Q: How does a nanobody hold a site that mixes exposed hydrophobic rings with positive charges? The target is an antibiotic biosynthesis monooxygenase from Pseudomonadota.

Target sequence: MLHIAPQEIAMIVTVFRSRLKADAHADYFDLAPQMSALAQTMPGYISHKVFRAEDGERVIIVEFEDEAGQREWSLNVLHVSAKKQGRANFYAEYNVKVCQVLRESRFKADDS

Starting nanobody: EVQLVESGGGLVQAGGSLRLSCVASGIFYDFYEMAWYRQPPGNERDWVATIDGERTYYADSVKGRFTVSRDNAKNTLYLQMNSLEPEDTATYYCWDSDDFIWGQGTLVTVSS

The predicted pose of the binder on its target:
Amino acid sequence: MLHIAPQEIAMIVTVFRSRLKADAHADYFDLAPQMSALAQTMPGYISHKVFRAEDGERVIIVEFEDEAGQREWSLNVLHVSAKKQGRANFYAEYNVKVCQVLRESRFKADDS
Amino acid sequence: EVQLVESGGGLVQAGGSLRLSCVASGIFYDFYEMAWYRQPPGNERDWVATIDGERTYYADSVKGRFTVSRDNAKNTLYLQMNSLEPEDTATYYCWDSDDFIWGQGTLVTVSS
Repeated sequence: MLHIAPQEIAMIVTVFRSRLKADAHADYFDLAPQMSALAQTMPGYISHKVFRAEDGERVIIVEFEDEAGQREWSLNVLHVSAKKQGRANFYAEYNVKVCQVLRESRFKADDS
Repeated sequence: EVQLVESGGGLVQAGGSLRLSCVASGIFYDFYEMAWYRQPPGNERDWVATIDGERTYYADSVKGRFTVSRDNAKNTLYLQMNSLEPEDTATYYCWDSDDFIWGQGTLVTVSS
């Protein structure tokens, strides 16, 4: 019988996909540095990166050491987007996936 | 590490023009989202303009007067400011949205 030992706490990756409302870019840009700074202060924060598709979709990938920091970050992002009158409702849509990393492989070419 | 260095600020009379530059050191990709923010004396930092690929966005207060552009061969972001008004007086900061990095700022003073 195959025995699988319990895993240690693994890194959490959040994939936050979104689209802004057509008239919400100014509101988003006003708040973007604050939202970025907030992510960096969350416990267990490792990194985040924003990607943009040509059709305007935005994808944020945020890495945390564990779920506690990710959960706190997600609540704050939704809170900011929902609570600011005339500003907080800049998303037309979004989808959040919270993922546990099962395997990682890294490569970095030498610089020159 | 990416570093951003702004230049081109100075004293100018109302109605005048200035061009700000932001030179990025390190690895800089032409698909990066870059922006200008400004902080008027005694006030919070305000969004001015964003460039993302071919797309540009402007705050209402600067539309038609300011133009953001970049020269990817020189790793340089530009802000052309025309028809300057005293209300444009501020320290102007370059922002790299992909790496979450601020420049040190360049002061623009518009006298009446």

A: It has to cover the target's helical F29 and P33 while accommodating K49, R52 and R58 on the target's strands. Every structure and outcome here is computed, and none is measured. Numbering is sequential along each chain, with no antibody scheme. Changes are always in the binder, and target residues are marked as such.

Q: The first trial combines Y57->N in CDR2 and W95->I in CDR3. Y57 lies against target H25 and F29, and W95 against target P33. Is binding predicted to stay intact?

A: No, it is predicted to be impaired, and no reliable pose emerges. Losing aromatic cover over the helix may be responsible, but the two changes cannot be separated.

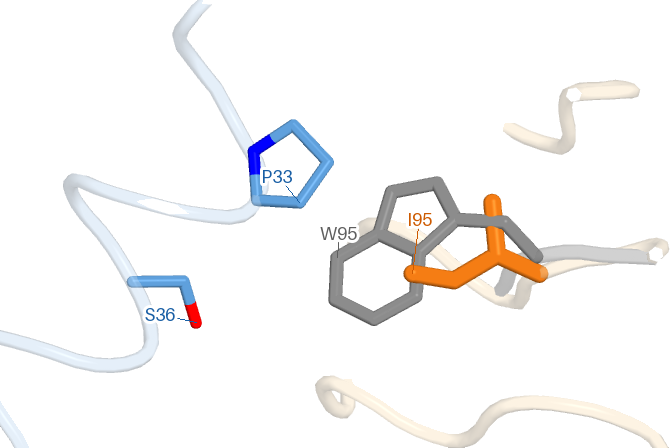
W95->I near target P33 and S36, with the variant overlaid on the earlier pose; old side chains are gray, new ones orange and target residues blue. The close-ups each come from a single predicted structure, whose polar contacts are dashed; a bond that most other predictions lack is treated as absent in the text.

Q: F100 in CDR3 rests on target S36, H48, K49 and V50. Is F100->D a favourable change?

A: No, it is predicted to be unfavourable, with no dependable placement. This design probably relies on the ring's broad contact, which a small acid cannot supply.

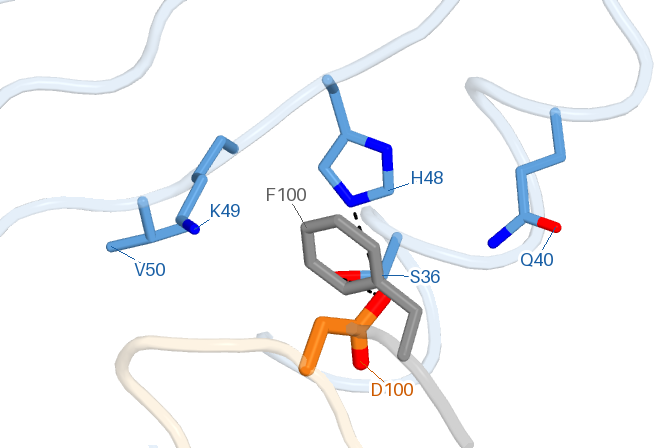
F100->D with target S36, Q40, H48, K49 and V50.

Q: D52 in CDR2 forms a salt bridge with target R52. Is D52->E tolerated?

A: Yes, with predicted affinity about unchanged. The longer acid pairs with target R58 instead, while binder Y32 settles against target R52. One bridge seems to substitute for another.

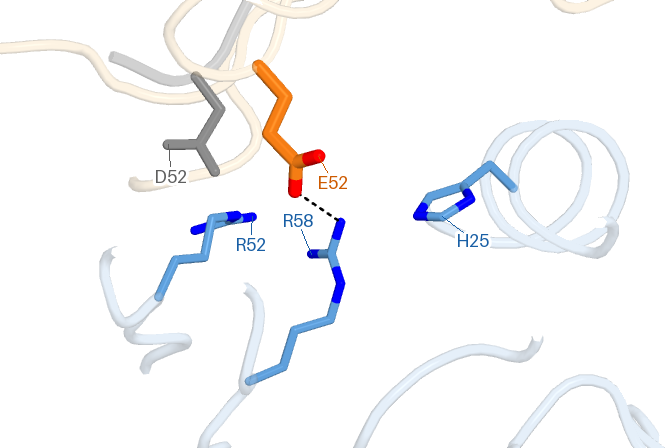
D52->E with target H25, R52 and R58.

Q: Next come E33->A, R55->T and F100->P. E33 in CDR1 touches target F29 and R52 and pairs with target R58, R55 in CDR2 has no lasting contact, and F100 covers the patch around target H48. Is this variant expected to bind less well than the running best?

A: Yes, weaker binding is predicted, and the pose is uncertain. Removing a salt bridge and a ring together could explain it.

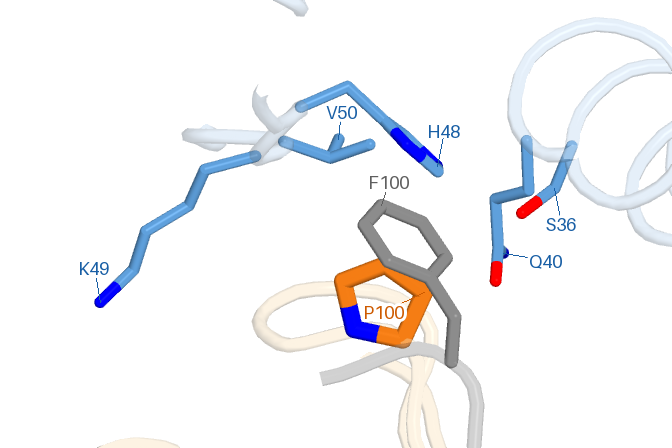
F100->P with target S36, Q40, H48, K49 and V50.

Q: How is binding affected by Y57->F, in the ring that meets target H25 and F29?

A: Hardly at all, in the prediction. Phenylalanine keeps the same partners, so the hydroxyl appears dispensable.

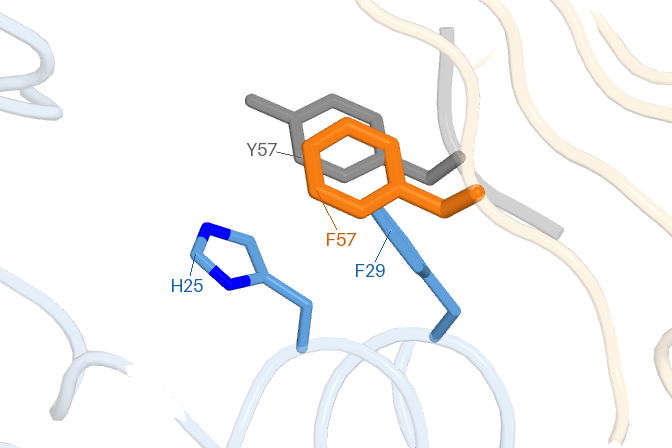
Y57->F with target H25 and F29.

Q: Do D52->E, Y57->F and W95->Y together leave binding intact? The old residues meet target R52, target H25 and F29, and target P33, respectively.

A: Yes, predicted binding is essentially untouched. E52 bridges target R52 and R58, binder Y32 gains contact with target R52, and both rings keep their partners. The added contacts bring no evident benefit.

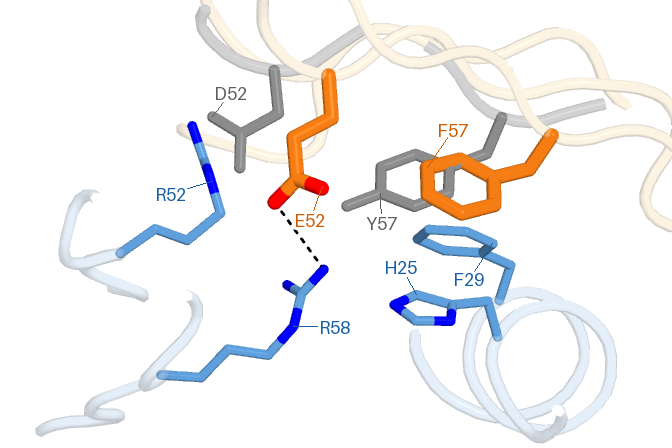
Y57->F and D52->E with target H25, F29, R52 and R58.

Q: Is R55->P with Y57->W favourable? R55 has no regular partner, while Y57 leans on target H25 and F29.

A: The pair is predicted to be neutral. P55 stays unengaged and W57 covers the same residues, suggesting room for rings of different sizes.

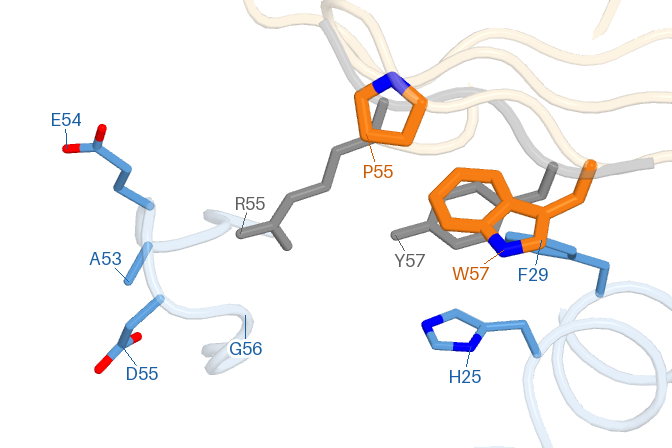
Y57->W and R55->P with target H25, F29 and A53 through G56.

Q: T50 in CDR2 sits against target F29, and R55 is free of the target. Is T50->K with R55->S tolerated?

A: No, predicted affinity is lost, and no convincing pose remains. A long, charged lysine beside that hydrophobic ring is the likelier cause, though it is not tested alone.

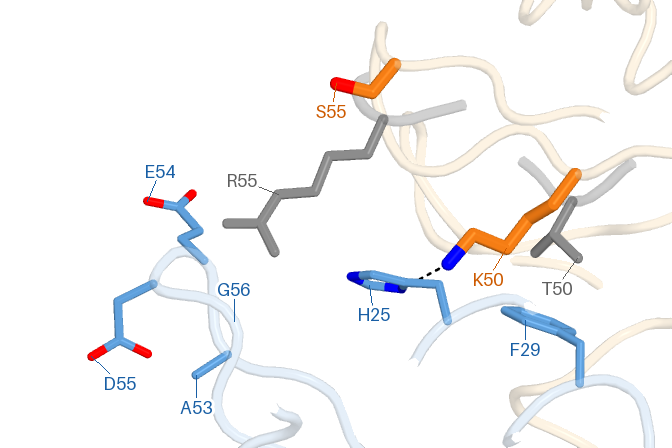
T50->K and R55->S with target H25, F29 and A53 through G56.

Q: Would one expect W95->Y alone, at the contact with target P33, to bind less well than the starting design?

A: No, better binding is expected, and this becomes the running best. Y95 still lies on target P33. Aromatic faces suit proline rings, and the smaller one may fit better, but the contacts do not explain the gain or its absence from the earlier combination.

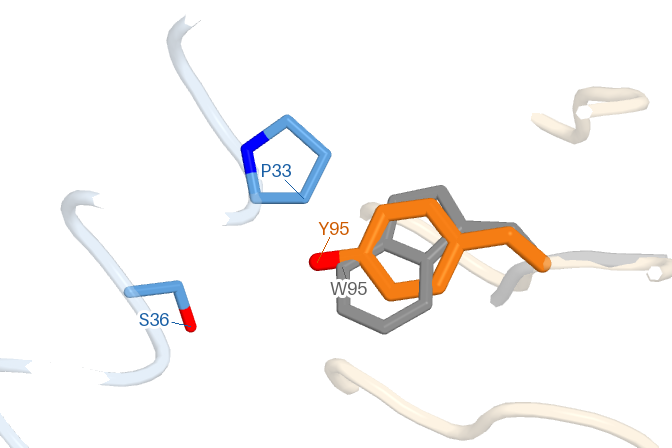
W95->Y with target P33 and S36.

Q: With Y95 in place, how is binding affected by F100->D, which removes the ring from target S36, H48, K49 and V50?

A: Very negatively, in the prediction, with no trustworthy pose. This design too seems to need the ring.

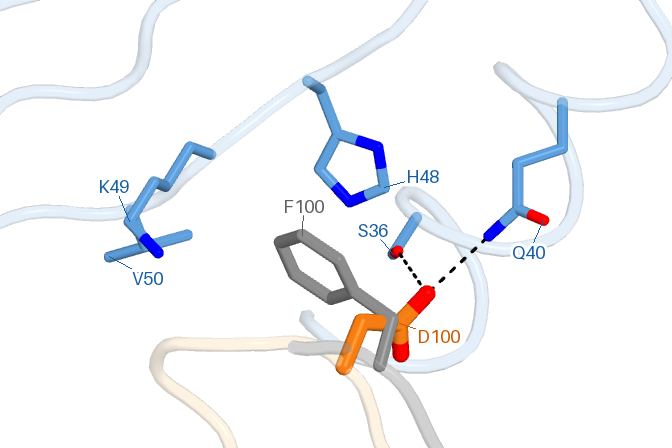
F100->D beside target S36, Q40, H48, K49 and V50.

Q: Do F31->P, Y95->G and S97->T leave binding intact? The backbone of F31 in CDR1 hydrogen-bonds to target R52, Y95 covers target P33, and S97 in CDR3 grazes target V50.

A: No, predicted binding is badly impaired and the placement is unresolved. Glycine removes the ring and proline constrains the backbone, so either could contribute.

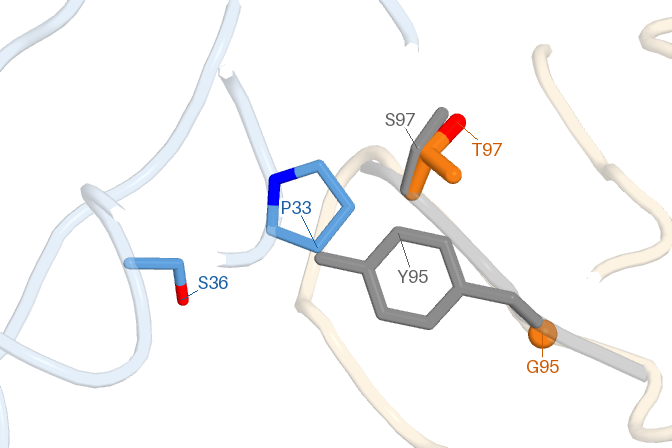
Y95->G and S97->T with target P33 and S36.

Q: In CDR3, S97 only brushes target V50, and D98 pairs with target R52. Is S97->M with D98->N favourable?

A: Yes, it is predicted to be, and both enter the running best. M97 reaches target F29. N98 hydrogen-bonds to the backbone of target V50, including through its own backbone. Hydrophobic cover and strand bonding apparently outweigh the costs around target R52, which loses its contacts with binder D98, F31 and E33 and now has the like-charged binder R55 nearby.

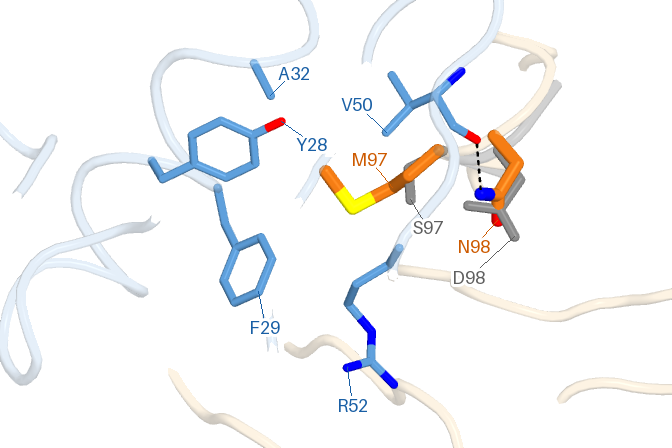
D98->N and S97->M with target Y28, F29, A32, V50 and R52.

Q: E33 now pairs with target R58. Is E33->D tolerated?

A: Yes, with computed affinity about the same, so E33 stays. D33 pairs with target R52, and binder D52 picks up target R58. The acids seem able to share out the arginines in different ways.

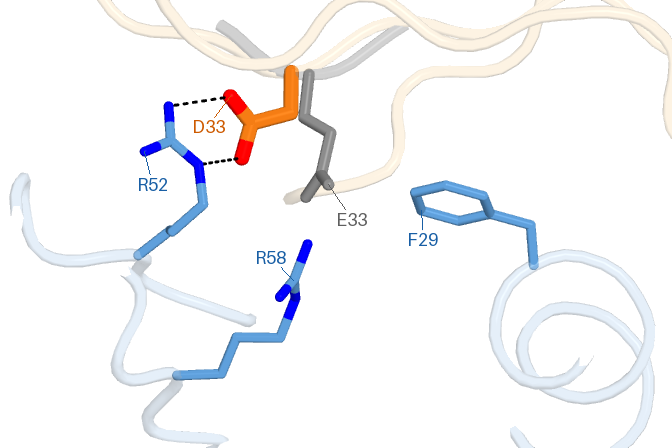
E33->D with target F29, R52 and R58.

Q: Binder D30 in CDR1 has no persistent contact. Is the D30->E variant expected to bind less well than the running best?

A: No, comparable binding is expected. E30 also finds no partner, which probably explains the indifference.

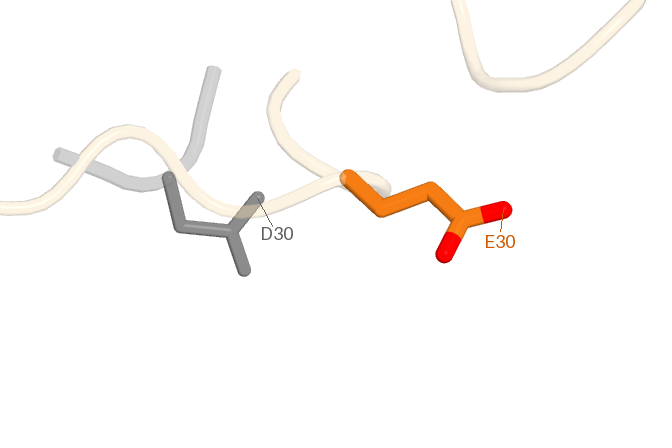
D30->E, with the old binder overlaid on the new pose and no target residue near enough to draw.

Q: How is binding affected by M97->F, N98->D and F100->L? M97 touches target F29, N98 bonds to the backbone of target V50, and F100 spans the patch around target H48.

A: Negatively, as modelled. F97 meets target F29 and P33, and D98 regains target R52, but the bonds to target V50 disappear and L100 retains only target H48. Loosening the hold on that strand may cost more than the rest returns.

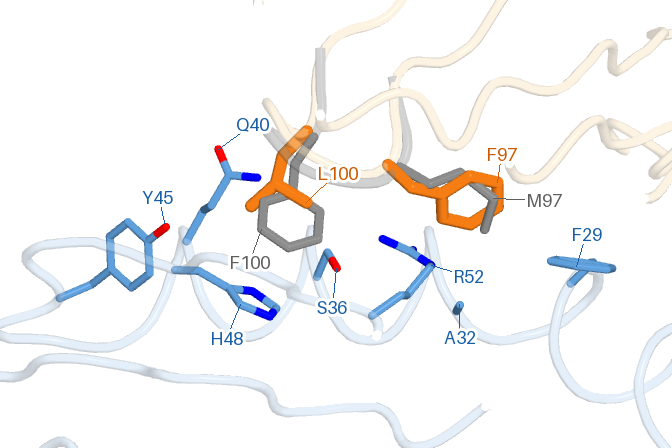
F100->L and M97->F with target F29, A32, S36, Q40, Y45, H48 and R52.

Q: Do Y32->F, E33->Q and Y57->E leave binding intact? Y32 in CDR1 skims target R52, E33 pairs with target R58, and Y57 lies on target H25 and F29.

A: No, they are predicted to impair it. F32 disengages, Q33 makes only glancing contacts, and E57 hydrogen-bonds to target H25 but leaves target F29. Binder N98 also loses its backbone-to-backbone bond. New contacts from binder W47 to target D30 and binder R55 to target R52 apparently fail to compensate.

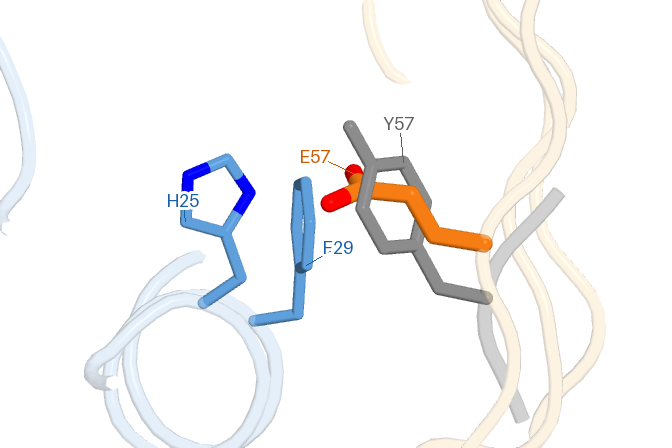
Y57->E with target H25 and F29.

Q: Is the combination T50->R, Y57->K and F100->Y favourable? T50 and Y57 both touch target F29, and F100 lies over target H48 and its neighbours.

A: No, it is predicted to be strongly unfavourable, with no credible pose. Adding positive charges around target F29, near the target's arginines, is a plausible cause. Y100 cannot be judged separately.

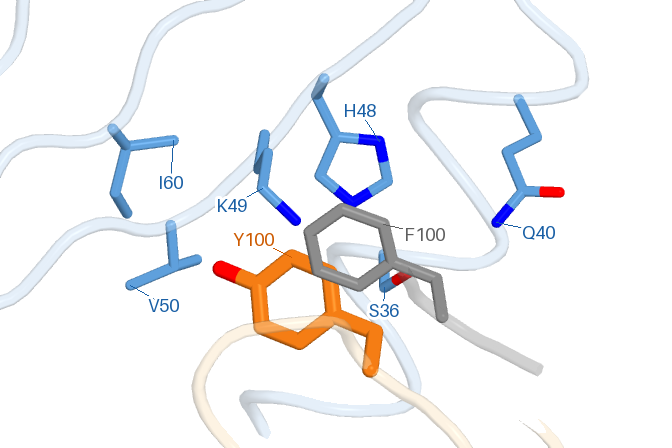
F100->Y with target S36, Q40, H48, K49, V50 and I60.

Q: Are E33->D, D52->E and F100->D tolerated together? E33 pairs with target R58, D52 with target R52, and F100 rests on target S36, H48, K49 and V50.

A: Yes, and predicted affinity improves greatly, so all three join the running best. D33 pairs with target R52, while E52 bridges target R52 and R58 and touches target F29. D100 hydrogen-bonds to target Q40 and lies against target H48. Binder R55 no longer crowds target R52.

None of these helped alone, and F100->D was harmful in earlier designs. Perhaps M97, N98 and the rearranged acids now anchor the binder well enough for a polar contact to replace the ring, but no trial isolates this.

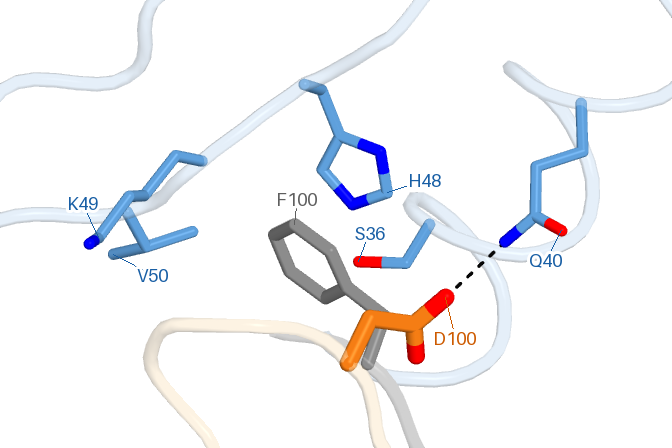
F100->D among target S36, Q40, H48, K49 and V50.

Q: Is a variant with F28->N, R55->T and Y57->F expected to bind less well than the running best? Neither F28 in CDR1 nor R55 has a stable contact, and Y57 meets target H25 and F29.

A: No, better binding is predicted, and all three are kept. N28 grazes target S112, T55 remains free, F57 keeps its partners, and binder D33 adds packing against target R52. Removing a positive charge near a basic site may help, but the contacts do not single out a cause.

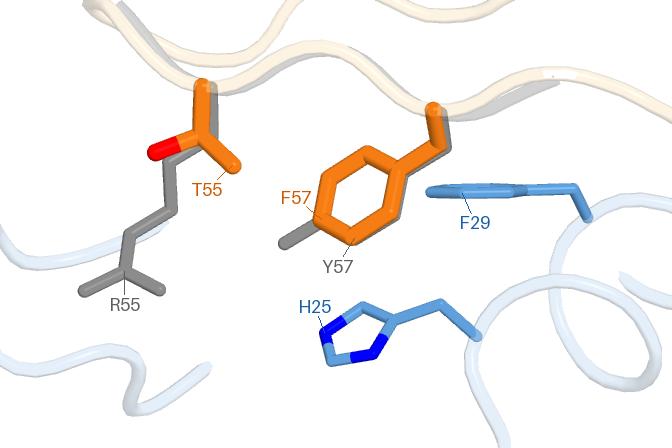
Y57->F and R55->T with target H25 and F29.

Q: Which design is best overall?

A: That last one, which has a confidently modelled interface and is predicted to bind far better than the start.

Final nanobody: EVQLVESGGGLVQAGGSLRLSCVASGINYDFYDMAWYRQPPGNERDWVATIEGETTFYADSVKGRFTVSRDNAKNTLYLQMNSLEPEDTATYYCYDMNDDIWGQGTLVTVSS

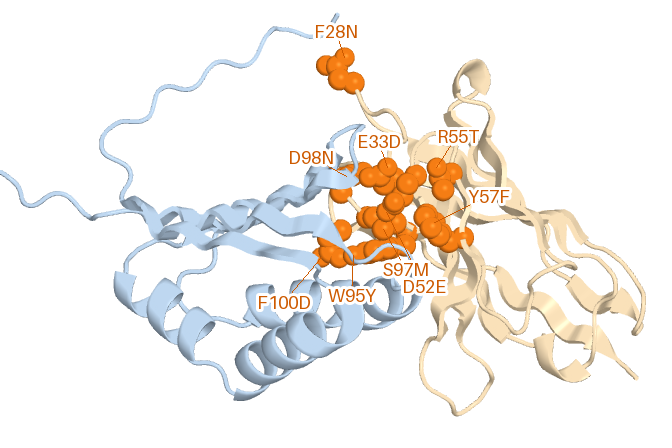
The final complex, with the target pale blue, the binder pale orange and side chains that differ from the start as orange spheres.

Q: What does this target want from a binder?

A: The predictions favour close cover of target F29 by binder W47, a compact T50, M97 and an aromatic at 57. Around target P33 they favour the rings of binder Y95 and framework Y37 and W102, with Y37 also bonding to the backbone of target F29.

For the strands, they favour acids at binder 33 and 52 facing target R52 and R58, binder D99 against target K49, and binder N98 bonded to the backbone of target V50. Binder 100 depends on context: phenylalanine is preferred early, and aspartate succeeds only alongside M97, N98, D33 and E52.

They disfavour designs with a positive residue at binder 50, no ring at 57 or 95, or no acid at 33, although all of that evidence comes from combined changes.